The starting design is a nanobody that lies against a helix and neighbouring strands of the ligand-binding domain of an archaeal AsnC/Lrp transcription regulator. The structures and binding outcomes described here are all computational predictions, not experimental measurements.

The target sequence is MRRGLDVFVGVVSDEKAPTAEVAARIMQVKGVERVYELTGNFDIMVQASSDSASALNGVIENIRACEGVVSSTTYLVLEAHENR

The starting nanobody is QVQLQESGGGLVQAGSSLRLACAATGSISRFAFMGWYRQAPGKQRGMVAIIFLRGRIEYADSVKGRFTISRDNAKNTVYLQMNSLKPEDTATYYCHAWPPALETRPGDELDYWGQGTQVTVSS

The predicted pose of the binder on its target:
């Protein structure tokens, strides 16, 4: 069975919004699998997937539309390497 | 920014071949993937072929065995070789490119599309 596309989305959130509330909104987006609150240049890192390259925009647009998201940077996963 | 310029479309008879090219110009290279979509009047735009940065390729079932996508990284150009053309391949063909990781704001473009090139296949 063919796997879709995996992405990580770094999010900068509005400093006036509690980060946990922004993360909770992002968790509701279809395709989002995990959400991490981070130190550093991003406030939130989103692990998400889409069924296809054509569906990828929808997932990212829905993340960006969440109240409190100021900007986002999307990293497409080309290959995953896992320990066993 | 990026501009995608398609070329190679035209009117041909069924069974003929065409080669489309899409050159990406501007400040961005190393696209995560590039590809071709097509849209016939009254239909949804649909994926035809995608080539990823590391060379993975995906085709729509309707074109497998007839179409070949390739990429010239030095020229930042993607090609679509279309063999054994059928009237149902008639469509506007659009080049599509997904950029490397770039910061965007809500409302910014996530990806890039060409203006389209017409391919018409007569029976």

Residues are numbered sequentially along each chain, not by an antibody scheme. CDR3 supplies most of the interface: Trp98 and Leu110 rest on the target helix around Ile60, Glu103 and Thr104 hydrogen-bond to the target strand at Ser71 and Ser72, and the loop's backbone bonds to target Arg64. CDR1 and CDR2 cover the target's Leu76 and Leu78. Each round mutates the best nanobody so far, called the incumbent.

Round 1 introduces Leu102Asn, Arg105Lys and Pro106Phe, and the model finds the variant far less likely to bind. It cannot be placed reliably, so its contacts are unknown. In the incumbent, Leu102 only grazes the target strand, while the backbone of Arg105 bonds to target Arg64 and Pro106 rests against that residue. A bulky phenylalanine may fit poorly in this stretch.

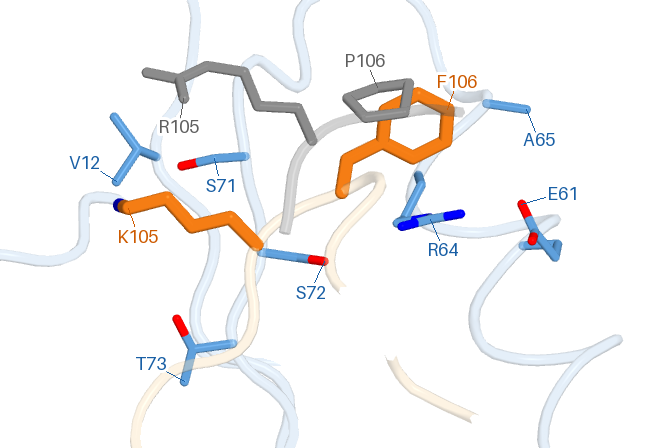
Arg105Lys and Pro106Phe, overlaid on the earlier pose near target Glu61, Arg64 and Ala65, with old side chains gray, new ones orange and target residues blue. Only one of the repeated predictions is pictured each time, with dashes for its possible hydrogen bonds; the text goes by what most predictions agree on, which may be fewer bonds.

Ala101Thr, Thr104Asn and Pro106Trp, in round 2, make binding far less likely by the model and leave no dependable pose. Ala101 ordinarily touches target Tyr75, and Thr104 links target Arg64 and Ser72 through hydrogen bonds. Asparagine is also polar, but its different reach may not preserve that link, and position 106 again receives a large ring.

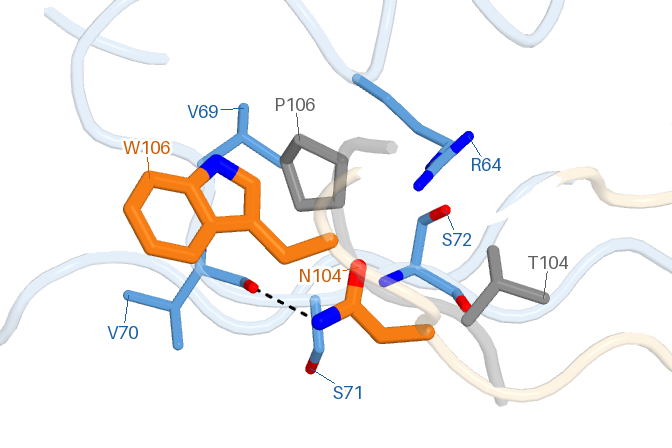
Thr104Asn and Pro106Trp beside target Arg64, Ser71 and Ser72.

Round 3 combines Leu53Ile, Arg54Asn and Pro106Arg, giving a design that the model considers more likely to bind. Ile53 settles against target Leu78, which leucine only brushed, and Asn54 keeps its predecessor's contact there. Where proline leaned on target Arg64, Arg106 hydrogen-bonds to its backbone and touches Ala65. The helix ends here, and exposed carbonyls at a helix end are natural partners for arginine. Either this bond or the closer CDR2 packing could explain the gain. All three mutations enter the incumbent.

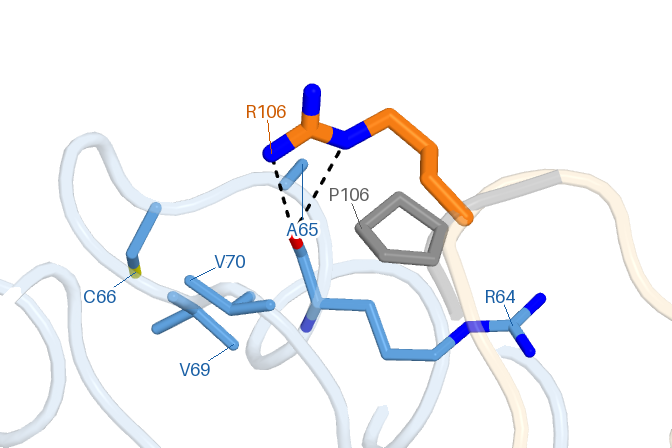
Pro106Arg among target Arg64, Ala65, Cys66 and Val69.

With Ala32Gln, Leu102Gly and Glu103Leu in round 4, the modelled likelihood of binding falls steeply. No trustworthy complex emerges. Ala32 and Leu102 make only glancing contacts in the incumbent, but Glu103 hydrogen-bonds to target Ser71, which a leucine side chain cannot do. Glycine may also loosen the loop.

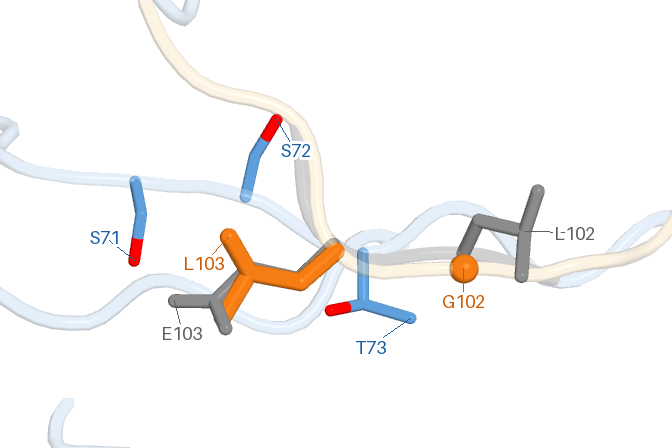
Glu103Leu and Leu102Gly along target Ser71, Ser72 and Thr73.

Round 5 tests Phe33Glu, Glu58Lys and Leu110Tyr, a combination far less likely to bind according to the model, which finds no settled position for it. Glutamate puts a charge where Phe33 covered the target's nonpolar Ala53 and Leu76, and tyrosine may overfill the space Leu110 occupies on the helix. Glu58 scarcely reaches target Arg2, although reversing its charge there could also be unfavorable.

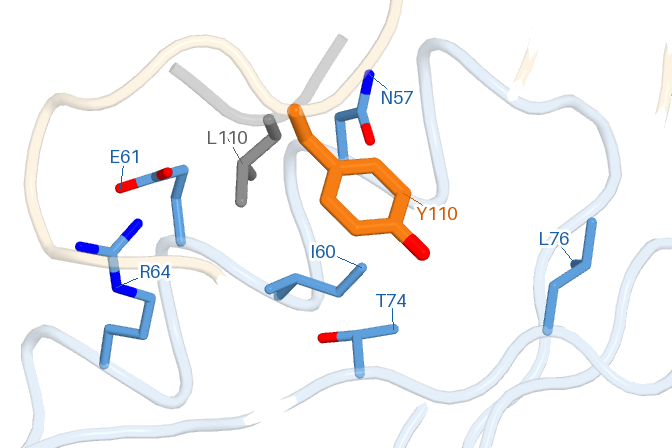
Leu110Tyr facing target Asn57, Ile60, Glu61 and Arg64.

Phe33Leu, Arg105Met and Leu110Ile follow in round 6 and raise the modelled likelihood of binding. Leu33 keeps target Leu76 but gives up Ala53, Met105 retains the backbone bond to target Arg64, and Ile110 covers the same helix residues as leucine did. The gains appear elsewhere: the binder's Ala32 closes on target Leu76, and its Arg56 forms a hydrogen bond to the backbone of target Leu78 and a salt bridge with Glu79. Meanwhile Phe52 leaves target Leu5, and Trp98 leaves target Asn57. The nanobody seems to reseat slightly, though no single mutation can be credited. This variant becomes the incumbent.

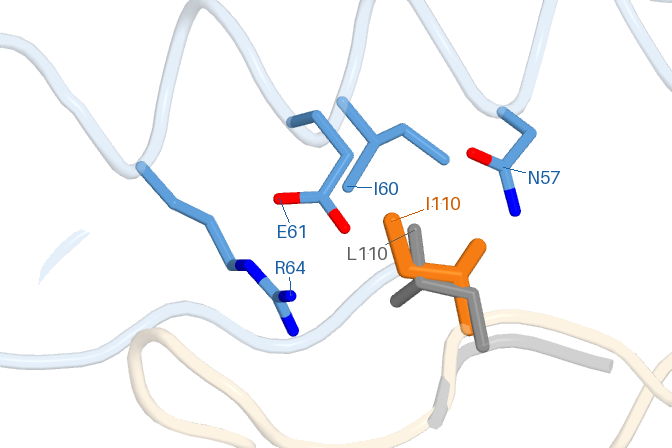
Leu110Ile against target Asn57, Ile60, Glu61 and Arg64.

In round 7, Trp98Tyr accompanies the reversions Met105Arg and Ile110Leu, and the result is less likely to bind, by the model. The reverted positions keep their contacts. Tyr98, however, reaches only target Leu56, whereas tryptophan also spans Ile60 and Leu76, suggesting that the smaller ring leaves this hydrophobic patch underfilled.

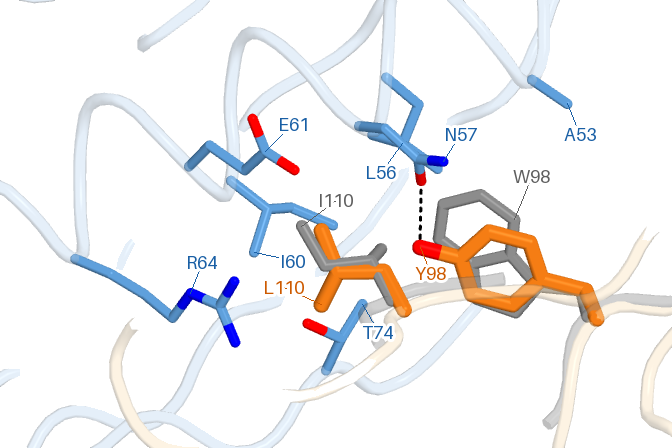
Trp98Tyr and Ile110Leu near target Leu56, Asn57 and Ile60.

Round 8 brings Leu102Phe, Glu103Leu and Gly107Ala, which the model judges far less likely to bind. The pose is unresolved. Leucine again removes the side chain that bonds to target Ser71. Leu102 and Gly107 have little contact with the target, so any cost of enlarging them may lie in the loop's shape.

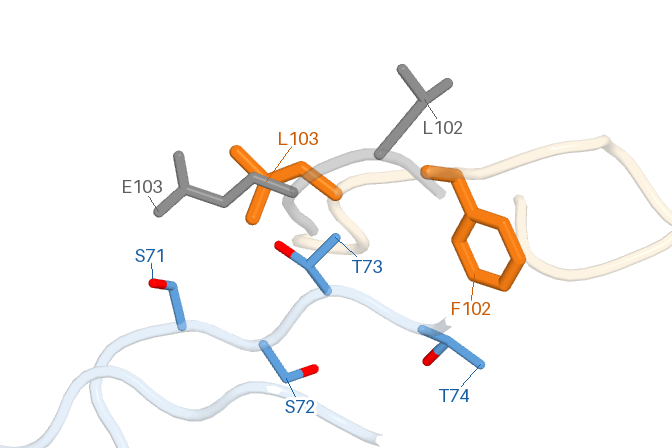
Glu103Leu and Leu102Phe beside the target strand from Ser71 to Thr74.

The round 9 variant, carrying Phe52Ile, Asn54His and Asp108Gly, is also far less likely to bind by the model and has no reliable placement. Isoleucine offers less surface than the Phe52 ring lying across target Leu76 and Leu78, and histidine adds bulk where Asn54 meets target Leu78. Glycine could keep the backbone bond from position 108 to target Arg64, but might hold it less steadily.

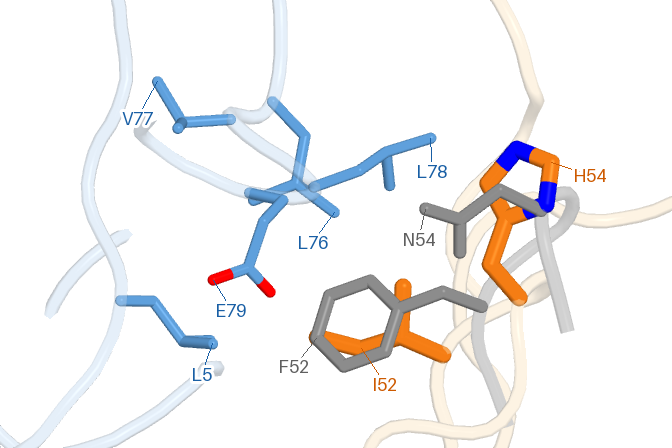
Phe52Ile and Asn54His near target Leu76, Leu78 and Glu79.

Round 10 alters CDR2 through Phe52Trp, Ile53Pro and Arg56Ser, and binding becomes far less likely in the model. No convincing pose remains. Serine cannot reproduce the Arg56 salt bridge to target Glu79, while tryptophan and proline may distort the surface that Phe52 and Ile53 present to target Leu78.

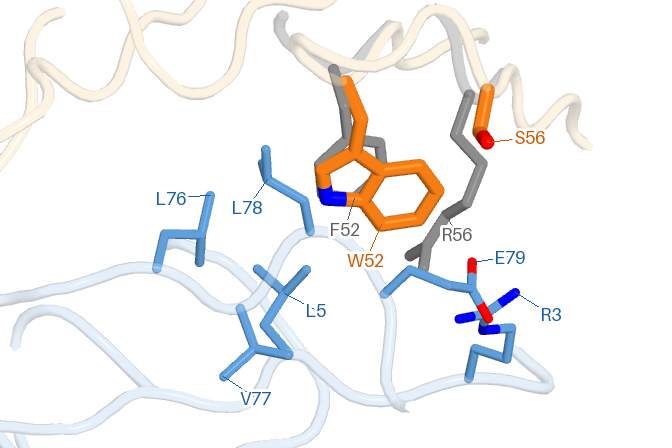
Phe52Trp and Arg56Ser, overlaid on the earlier pose near target Leu76, Leu78 and Glu79.

Asn54Ser, Met105Ile and Asp111Glu, in round 11, sharply reduce the modelled chance of binding. The complex is too uncertain to inspect, and the incumbent's contacts do not readily explain so large a loss from such mild changes. Serine may cover target Leu78 less well, branched isoleucine may strain the backbone beside target Arg64, or glutamate may overshoot the hydrogen bond Asp111 makes to target Asn57.

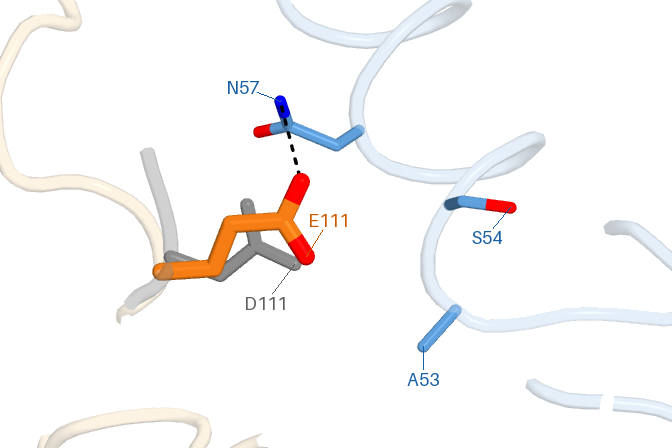
Asp111Glu beside target Ala53, Ser54 and Asn57.

Round 12 restores the starting CDR3 with Met105Arg, Arg106Pro and Ile110Leu, and the model rates it less likely to bind. By now the incumbent's Arg106 bonds to the backbones of target Arg64, Cys66 and Val69, whereas proline merely skims that region. The Arg56 salt bridge and the contact of Trp98 with target Leu76 also disappear. Phe52 regains target Leu5, Trp98 regains target Asn57 and Thr104 adds a bond to target Ser72, but these evidently do not compensate.

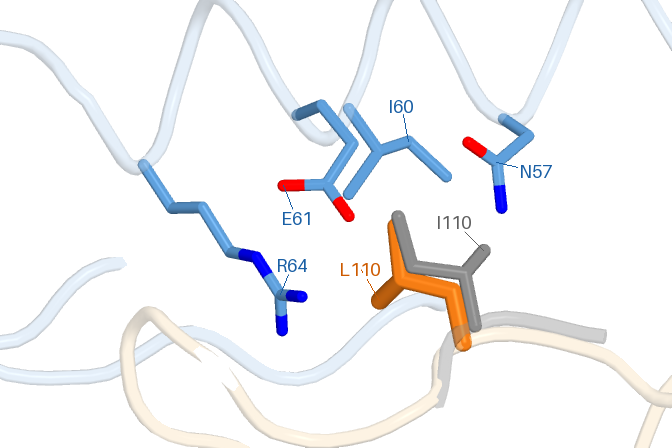
Ile110Leu on the target helix at Asn57, Ile60, Glu61 and Arg64.

In round 13, Thr104Ser joins Arg106Pro and Ile110Leu, leaving the design far less likely to bind, by the model. The Arg106 bonds and the Arg56 salt bridge are again lost, and Ala32 slips off target Leu76, although Trp98 recovers target Asn57. Ser104 keeps the bond to target Arg64 and the backbone pairing with Ser72, but lacks threonine's additional bond to the Ser72 backbone. Threonine's methyl group may help orient its hydroxyl, which could explain the larger loss, though this variant also differs from the previous one at position 105.

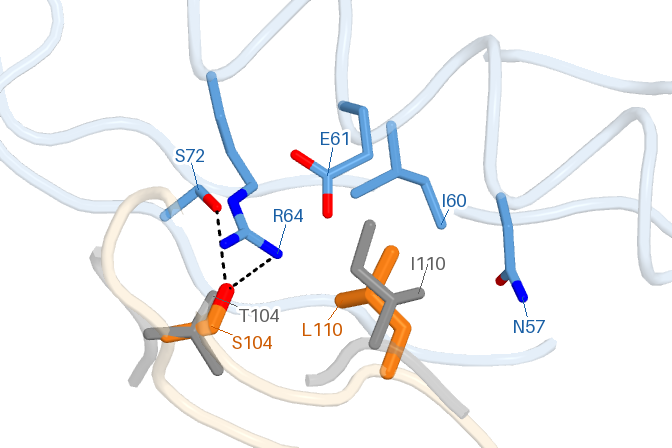
Thr104Ser and Ile110Leu with target Ile60, Arg64 and Ser72.

Round 14 makes Glu58Trp, Trp98Met and Thr104Leu, and the model puts binding as far less likely, with no secure pose. Glu58 has no stable partner on the target, so the other changes are the more obvious suspects. Methionine lacks the broad ring covering target Leu56, Ile60 and Leu76, and leucine lacks the hydroxyl that Thr104 offers near target Arg64 and Ser72.

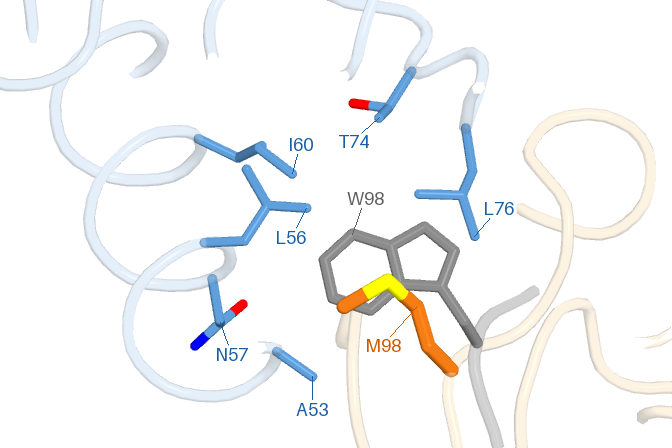
Trp98Met near target Leu56, Ile60 and Leu76.

Leu33Met, Arg56Leu and Arg106Leu, in round 15, yield a nanobody far less likely to bind in the model's estimate. Its orientation is undetermined. Methionine could plausibly still cover target Leu76, but the leucines remove the polar groups that reach target Glu79 and the backbone around Arg64.

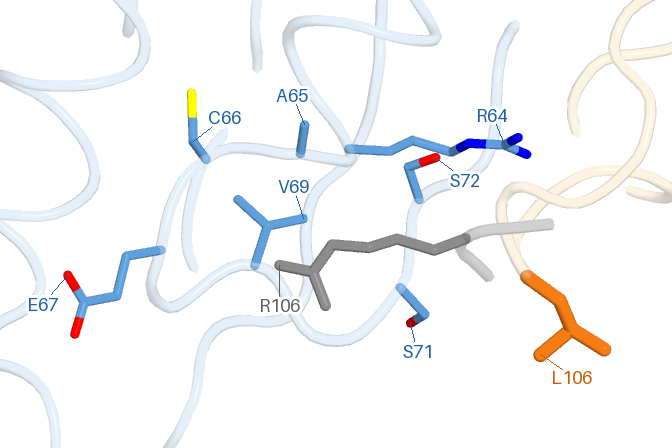
Arg106Leu, overlaid on the earlier pose near target Arg64, Cys66 and Val69.

Round 16 combines Arg56Leu with Arg106Ser and Asp111Glu, and the modelled prospect of binding is again far lower, without a credible pose. The charge facing target Glu79 is gone, and serine, although polar, is probably too short to span the target backbone from Arg64 to Val69. The longer glutamate may also disturb the bond to target Asn57.

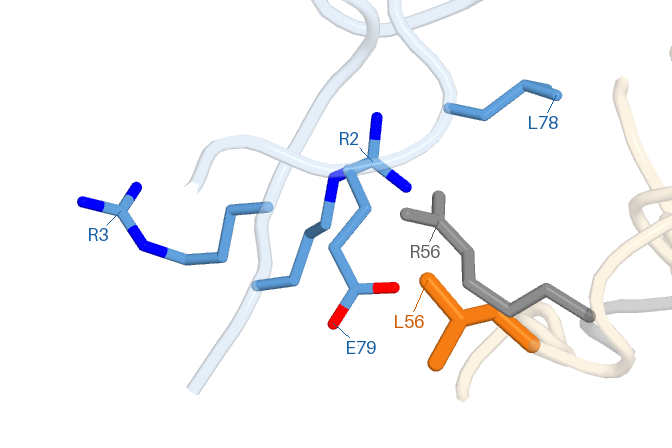
Arg56Leu near target Arg3, Leu78 and Glu79.

With Arg56Pro, Trp98Ile and Arg106Trp, the round 17 design is far less likely to bind by the model, which cannot position it firmly. Proline offers nothing to target Glu79, isoleucine has less area for the patch around target Ile60, and tryptophan cannot match arginine's spread of hydrogen-bond donors. Their separate costs are unknown.

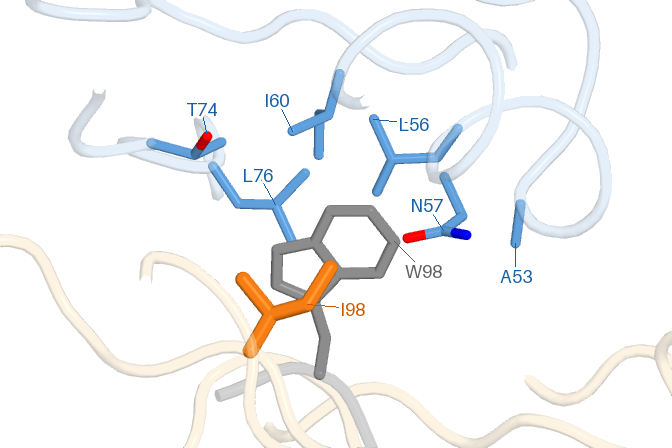
Trp98Ile beside target Leu56, Ile60 and Leu76.

Round 18 applies Ala101Glu, Glu103His and Gly107Met, and the model finds binding far less likely and the pose uncertain. A charge replaces the small methyl group touching target Tyr75, histidine may miss the bond to target Ser71, and methionine could crowd the loop beside target Arg64.

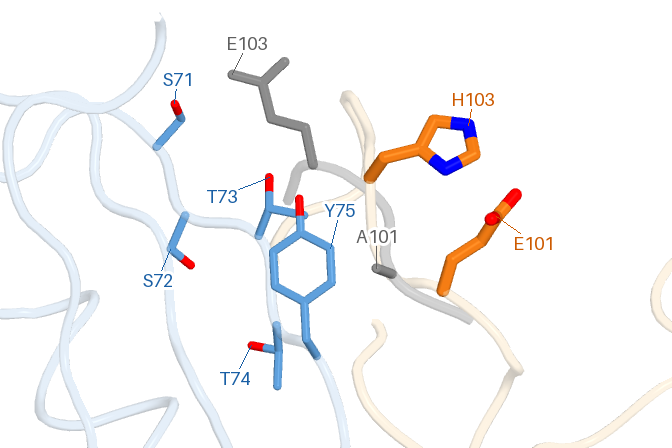
Glu103His and Ala101Glu along the target strand from Ser71 to Tyr75.

The best design is the round 6 incumbent, carrying Phe33Leu, Leu53Ile, Arg54Asn, Arg105Met, Pro106Arg and Leu110Ile. By the model it is far more likely to bind than the starting nanobody, although its predicted interface is only moderately certain.

Its sequence is QVQLQESGGGLVQAGSSLRLACAATGSISRFALMGWYRQAPGKQRGMVAIIFINGRIEYADSVKGRFTISRDNAKNTVYLQMNSLKPEDTATYYCHAWPPALETMRGDEIDYWGQGTQVTVSS

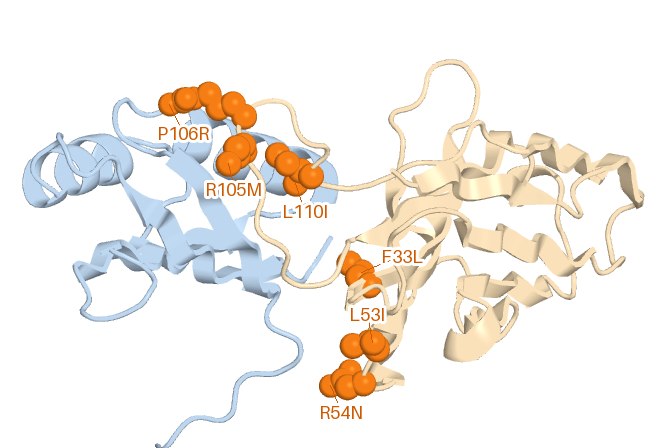
The final complex, with the target pale blue, the nanobody pale orange and side chains that differ from the start as orange spheres.

The predictions favor a binder that covers this target's hydrophobic surface and secures its edges with polar bonds. Trp98 provides a broad ring for target Leu56, Ile60 and Leu76, and Ile110 a compact aliphatic group for the helix. Ala32, Leu33, Phe52 and Ile53 supply nonpolar cover for target Leu76 and Leu78. At the edges, the predictions favor arginine at binder position 56 for target Glu79 and at 106 for the backbone at the helix end, together with Glu103 for target Ser71, Thr104 for target Arg64 and Ser72, and Asp111 for target Asn57. Binder positions 105 and 108 hold target Arg64 through their backbones, so loop shape probably matters there.

The predictions disfavor variants that shrink Trp98, replace either anchoring arginine, alter Glu103 or Thr104, or put charge on the nonpolar contacts. Because every mutation was tested alongside others, these preferences are inferences from combinations rather than effects established for single residues.